Client: The target is a helix-turn-helix domain-containing protein from Bacillaceae.

Target sequence: MKIRVKSNFGEYLRRRGIKKIWLAEQIGADSSQLNRWCKNDSNGEAFSTPSVGYVLRIKKTLGCRLEDIYEEIPDESE

Starting binder sequence: MEKIKKHIIDLLEGMIEFAQENSPQYVKSFKSLLKEIKKAKTKEEMKKVLRKARKVVSKDPERYKDAALQIDSYLRKLN

Here is the predicted structure of the unmutated complex.
Amino acid sequence: MKIRVKSNFGEYLRRRGIKKIWLAEQIGADSSQLNRWCKNDSNGEAFSTPSVGYVLRIKKTLGCRLEDIYEEIPDESE
Amino acid sequence: MEKIKKHIIDLLEGMIEFAQENSPQYVKSFKSLLKEIKKAKTKEEMKKVLRKARKVVSKDPERYKDAALQIDSYLRKLN
């Protein structure tokens, strides 16, 4: 069973007024990769997620919690 | 330099949108600065616009702390 997550990263950045290109530069990430971290697929699941190293840099740069940018999608028990 | 000017324009456009939703009293100030940055042709002209933006956001530091961080980072890049 896979743990699925929804990205709230793009909305979080928009709400705070933080530009993606600026953040990419602060954490040393590729702009296109950061764009993908902000997107969900057709099932509402995050397209890709940052590695733990980037998560640490994001948290340091933004002062955010991981729960602010990613949300676990509940499993359907059956 | 063309890249950083484009990024500063993008920042100011985002600050206008943010102000429209959260602090309408600053919208005119940021729109004026957007016009100034679009006309800027030198590094020093861009720095002057950023310093003006920095003064405006300092009036509401809690709300605009993230804008201040972004402005300061571009000022450092232009040094």

Consultant: Every structure and binding outcome here is computed, not measured.

Client: What happens with Asp10→Glu, Glu21→Asp, Gln70→Asn and Lys77→Trp in the binder?

Consultant: Computed binding goes down sharply. In the starting binder, Asp10, Glu21 and Lys77 form salt bridges with target Lys19, Arg14 and Glu25, respectively. Binder Gln70 hydrogen-bonds to the backbone of target Gly17 and Lys19 and rests against Trp22. The variant has no reliable pose. Three substitutions alter reach and one removes a charge, so several links may fail together.

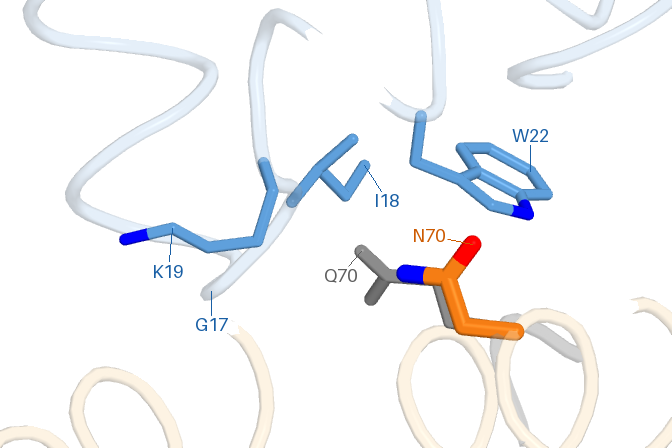
Binder Gln70→Asn, overlaid on the earlier pose near target Gly17, Ile18, Lys19 and Trp22, with the old side chain gray, the new one orange and target residues blue. Dashes in these pictures mark polar contacts in a single prediction; the discussion ignores those that don't recur across predictions.

Client: What about Arg51→Glu with Asp66→Pro?

Consultant: The pair is computed to be unfavorable. Binder Arg51 has no steady target contact, but Asp66, in helix 4, forms a salt bridge with target Arg16 and lies against Ile18. The variant cannot be placed with confidence. Proline removes the charge and tends to disrupt helices, making it the likelier cause.

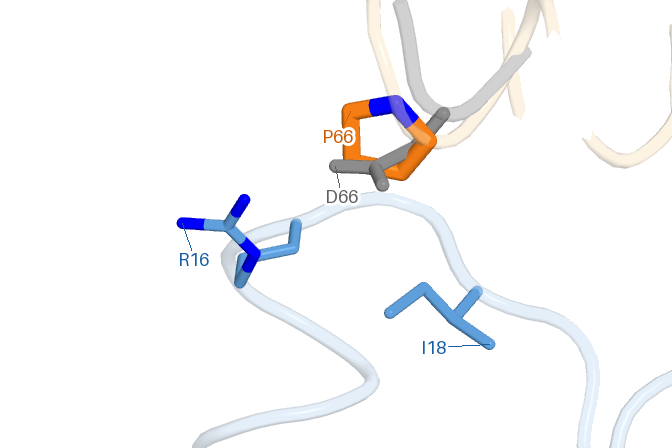
Binder Asp66→Pro beside target Arg16 and Ile18.

Client: And Leu11→Ile alone?

Consultant: It is predicted to improve binding. Leu11, in binder helix 1, only grazes target Lys19, whereas isoleucine packs against it. Binder Asp10 also gains packing on that lysine, and binder Tyr74 gains a hydrogen bond to target Glu25. Branching nearer the backbone may fit the lysine's hydrocarbon stem better. This variant becomes the parent sequence, the one that further substitutions build on.

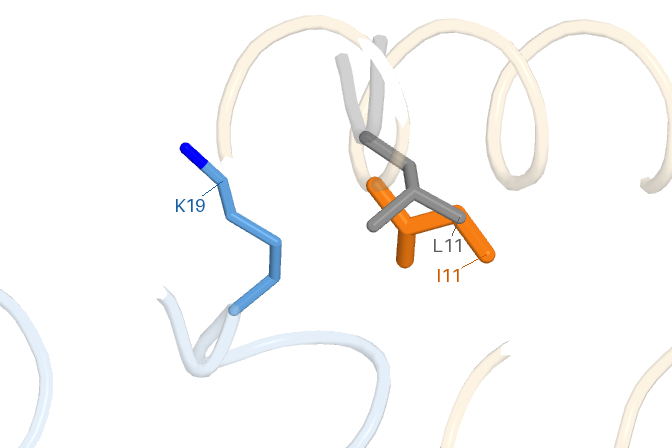
Binder Leu11→Ile beside target Lys19.

Client: How do Asp10→Asn, Glu21→Gln, Asp66→Asn and Leu69→Pro fare?

Consultant: They are predicted to impair binding severely. Neutral amides replace the three binder acids that pair with target Lys19, Arg14 and Arg16. Proline also enters helix 4, where binder Leu69 lightly touches target Trp22 and Thr61. No dependable pose emerges, and lost charge pairing cannot be separated from possible helix damage.

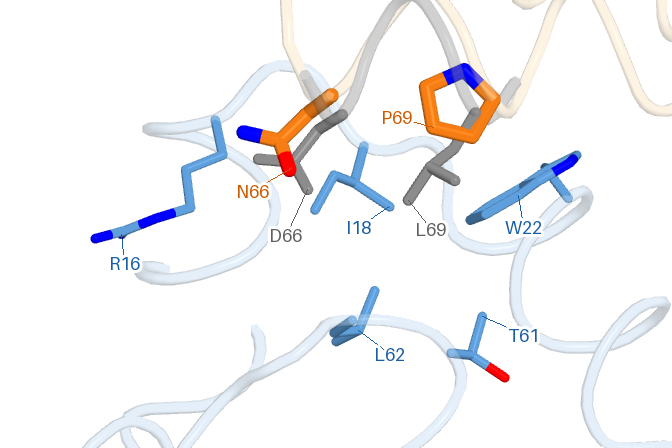
Binder Asp66→Asn and Leu69→Pro near target Arg16, Ile18, Trp22, Thr61 and Leu62.

Client: What do Phe18→Tyr and Gln70→Arg do?

Consultant: Computed binding goes down a long way, leaving the pose uncertain. Binder Phe18 sits against target Arg16, and tyrosine adds a hydroxyl that needs accommodating. At binder position 70, arginine may be too long to reproduce glutamine's hydrogen bonds to the target loop. Either substitution could be responsible.

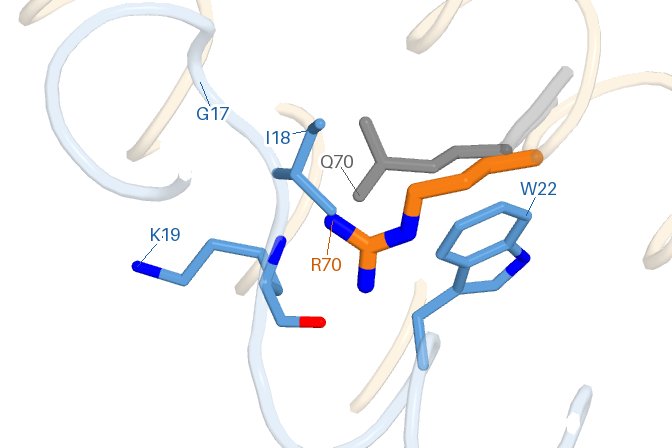
Binder Gln70→Arg, overlaid on the earlier pose near target Gly17, Ile18, Lys19 and Trp22.

Client: Suppose the variant has Gly14→Glu, Asn22→Lys, Gln70→Glu and Tyr74→Phe.

Consultant: That set is computed to be strongly unfavorable, with no trustworthy pose. In the parent sequence, Gly14 just brushes target Lys19 and Asn22 has no steady partner. Glutamate at binder position 70 cannot donate hydrogen bonds as glutamine does, and phenylalanine at 74 lacks the hydroxyl that bonds to target Glu25. Both losses plausibly contribute.

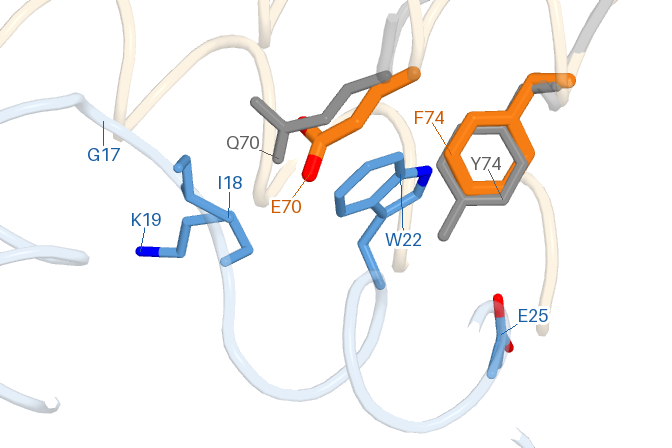
Binder Gln70→Glu and Tyr74→Phe, overlaid on the earlier pose near target Gly17, Lys19, Trp22 and Glu25.

Client: How about Thr42→Ser, Lys65→Glu, Gln70→Arg and Ser73→Asp?

Consultant: Together they are predicted to impair binding greatly. Binder Thr42 and Lys65 make no steady target contact, while Gln70 and Ser73 both lie against target Trp22, with the serine also hydrogen-bonding to it. The variant's placement is unresolved, but two new charges beside that ring may be poorly tolerated.

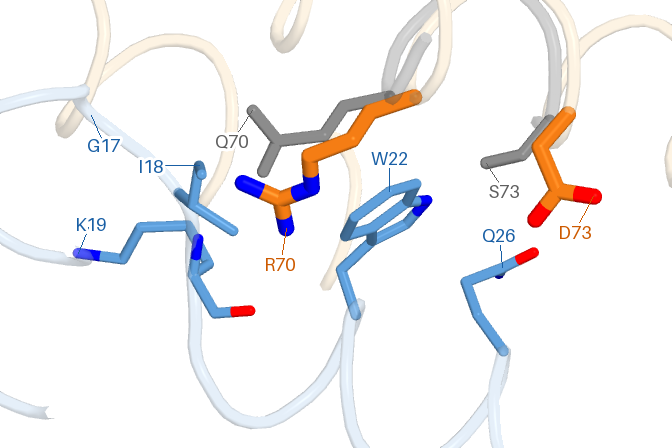
Binder Gln70→Arg and Ser73→Asp, overlaid on the earlier pose near target Gly17, Lys19, Trp22 and Gln26.

Client: What does Gln70→Lys do by itself?

Consultant: Computed binding goes down steeply. This substitution alone is enough to lose a reliable pose. Glutamine's amide can both donate and accept hydrogen bonds, which suits the backbone of target Gly17 and Lys19. Lysine only donates, and it brings positive charge to an already basic patch. A need for an amide with just this reach would also fit the asparagine, glutamate and arginine variants.

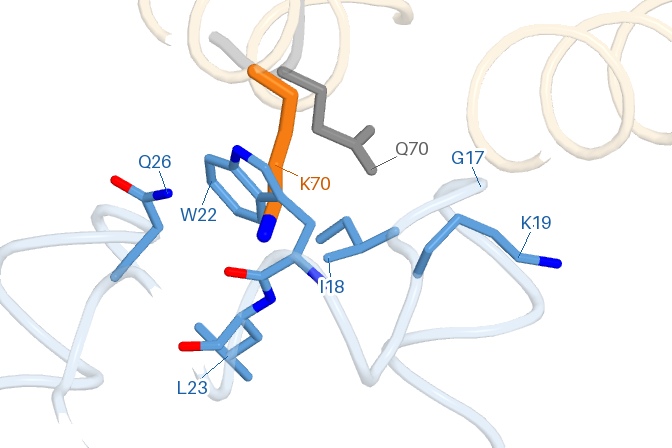
Binder Gln70→Lys, overlaid on the earlier pose near target Gly17, Lys19, Trp22, Leu23 and Gln26.

Client: And Arg51→Glu with Ala67→Gln?

Consultant: This pair is computed to be favorable. Binder Ala67 has no steady contact, but glutamine reaches from helix 4 to hydrogen-bond with the backbone of target Arg16 and Gly17. Binder position 51 has no steady partner before or after. The new bonds are the likelier explanation, although neither substitution appears alone. Both join the parent sequence.

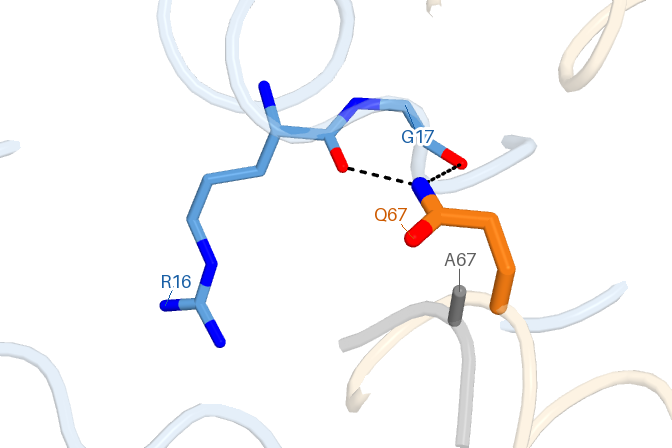
Binder Ala67→Gln beside target Arg16 and Gly17.

Client: What follows from Gln67→Arg and Tyr74→Glu?

Consultant: They are predicted to impair binding heavily, and no convincing pose remains. Arginine replaces the binder amide that holds the target backbone and may be repelled by target Arg16. Glutamate removes the binder ring that lies against target Trp22. Their effects cannot be told apart.

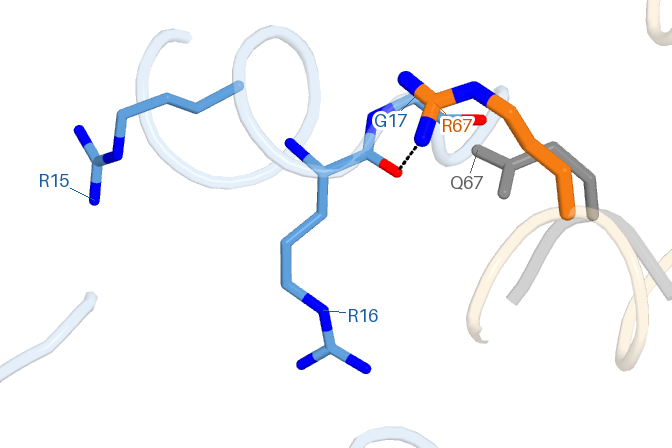
Binder Gln67→Arg near target Arg15, Arg16 and Gly17.

Client: What about Pro61→Ala?

Consultant: Computed binding goes down. Neither residue at this binder loop position makes a steady target contact, so contacts do not explain the result. Proline's rigidity might help position helix 4.

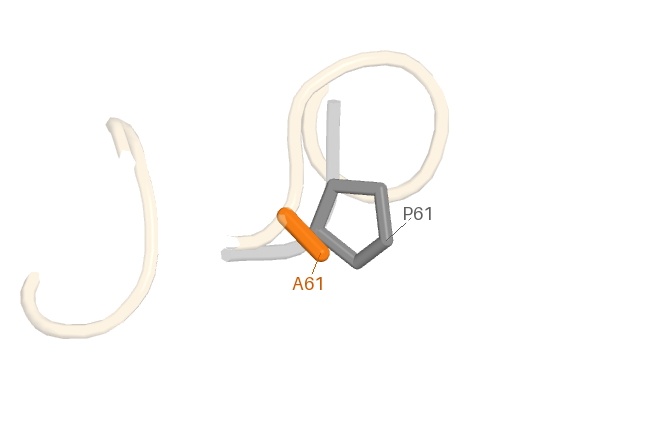
Binder Pro61→Ala, with no target residue close enough to draw.

Client: How does Gln67→Asp fare with Gln70→Lys?

Consultant: The combination is computed to be highly unfavorable. It removes both binder glutamines that bond to the target backbone at Arg16, Gly17 and Lys19, and the variant has no credible placement. Gln70→Lys is already very damaging alone, so this says little about the aspartate.

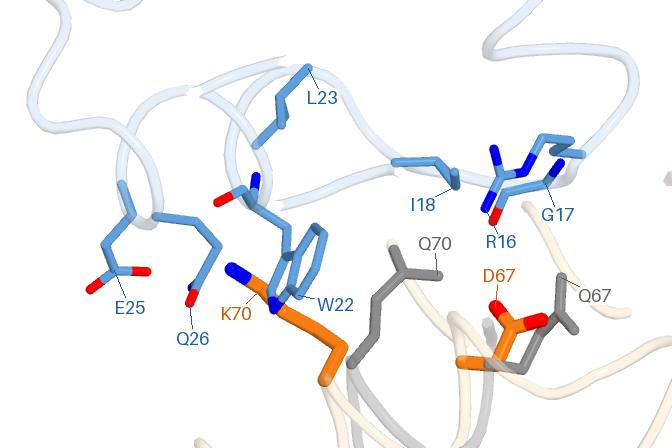
Binder Gln70→Lys and Gln67→Asp, overlaid on the earlier pose near target Arg16, Gly17, Ile18 and Trp22.

Client: And Val57→Ile?

Consultant: It is predicted to impair binding. Position 57, in binder helix 3, has no steady target contact with either side chain, yet binder Gln67 loses its hydrogen bond to target Gly17. The extra methyl group may alter packing within the binder and nudge the interface.

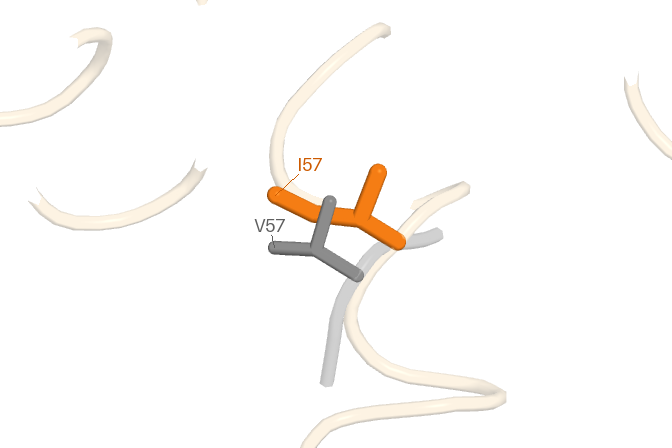
Binder Val57→Ile, with no target residue near enough to show.

Client: What happens with Ile16→Val, Gln25→Lys, Arg63→Lys and Asp66→Phe?

Consultant: Computed binding goes up. Binder position 66 gives up its salt bridge to target Arg16, and the new ring packs against target Arg16, Ile18 and Leu62. Binder Phe18 also gains contact with target Arg15 and Gly17. The other three substituted positions have no steady target contact before or after. Covering this largely nonpolar patch may be worth more than the charge pair, though this variant does not isolate that effect. All four enter the parent sequence.

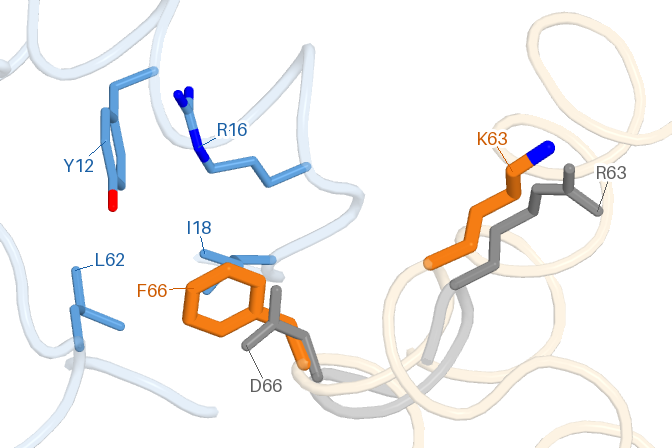
Binder Asp66→Phe and Arg63→Lys, with target Tyr12, Arg16, Ile18 and Leu62.

Client: What about Asp10→Glu with Gln67→Asp?

Consultant: The pair is computed to be unfavorable. Binder Glu10 keeps the salt bridge to target Lys19 but loses the packing against it. Binder Asp67 trades the backbone hydrogen bonds for a salt bridge with target Arg16. The pose shifts: binder His7 leaves target Ile21 and Glu25 for Lys19, binder Glu17 replaces Phe18 against target Arg15, and binder Phe66 gains contact with target Trp22. The new contacts apparently do not make up for the old ones.

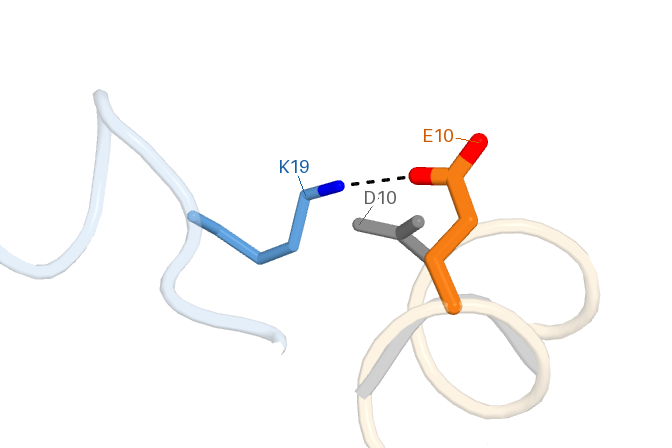
Binder Asp10→Glu beside target Lys19, with the old binder overlaid on the new pose.

Client: And Phe66→Gly alone?

Consultant: Computed binding goes down. Glycine only skims target Arg16 and Ile18 and does not reach Leu62. Binder Gln70 gains packing on target Ile18, but binder Phe18 loses target Arg15, and binder Gln67 loses its bond to target Arg16. This supports a role for the ring, although glycine may also loosen the helix.

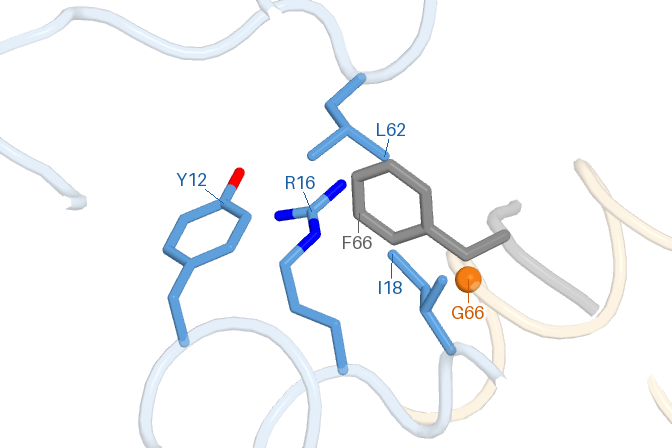
Binder Phe66→Gly, with target Tyr12, Arg16, Ile18 and Leu62.

Client: How do Asp10→Gly, Phe18→Trp, Glu21→Ala and Asn22→Arg fare?

Consultant: They are predicted to impair binding severely. Binder Gly10 and Ala21 cannot form the salt bridges to target Lys19 and Arg14. Binder Trp18 still lies against target Arg16 and Gly17, and exchanges packing on Arg15 for a hydrogen bond to its backbone. Binder position 22 hardly touches target Arg15 either way. Removing two acids while adding an arginine probably suits this basic surface poorly.

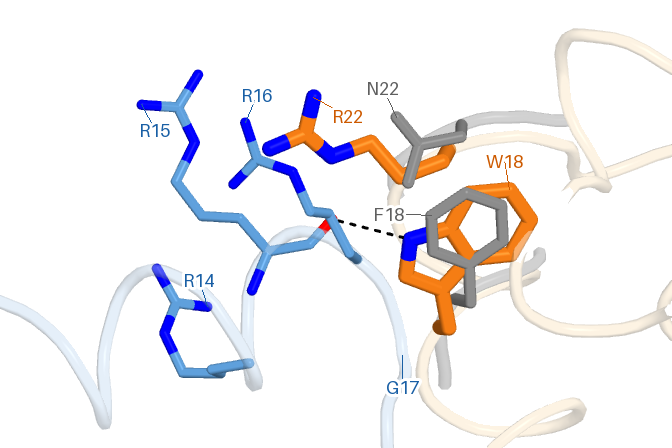
Binder Phe18→Trp and Asn22→Arg near target Arg14, Arg15, Arg16 and Gly17.

Client: Which design comes out best overall?

Consultant: The one carrying Leu11→Ile, Ile16→Val, Gln25→Lys, Arg51→Glu, Arg63→Lys, Asp66→Phe and Ala67→Gln. Its predicted binding is far better than the starting design's, and its interface is modelled with confidence.

Final binder sequence: MEKIKKHIIDILEGMVEFAQENSPKYVKSFKSLLKEIKKAKTKEEMKKVLEKARKVVSKDPEKYKFQALQIDSYLRKLN

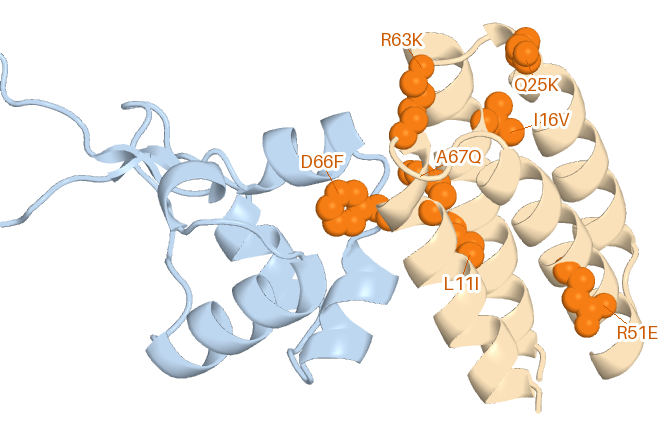
The whole final complex, with the target pale blue, the binder pale orange and side chains that differ from the start as orange spheres.

Client: So what does this target want from a binder?

Consultant: The predictions favor two helices that grip the target from Arg14 to Glu25. On binder helix 4, they favor glutamines at 67 and 70 to hydrogen-bond with the target backbone, with the clearest evidence for Gln70. They also favor a large nonpolar side chain, here phenylalanine, at 66 against target Arg16, Ile18 and Leu62. Binder Leu69, Gln70, Ser73 and Tyr74 surround target Trp22, while binder Tyr74 and Lys77 engage target Glu25.

On binder helix 1, the favored pattern is Asp10 and Ile11 against target Lys19, Glu21 paired with target Arg14, and Phe18 across target Arg15 to Gly17. Binder His7 meets target Ile21 and Glu25. Apart from positions 11, 66 and 70, these preferences rest on modelled contacts or combined substitutions.

The predictions argue against replacing either glutamine with a charged residue, stripping the acids at 10 and 21, or putting proline into helix 4 or glycine at 66. They also favor keeping binder Val57 and Pro61, even though neither makes steady contact with the target.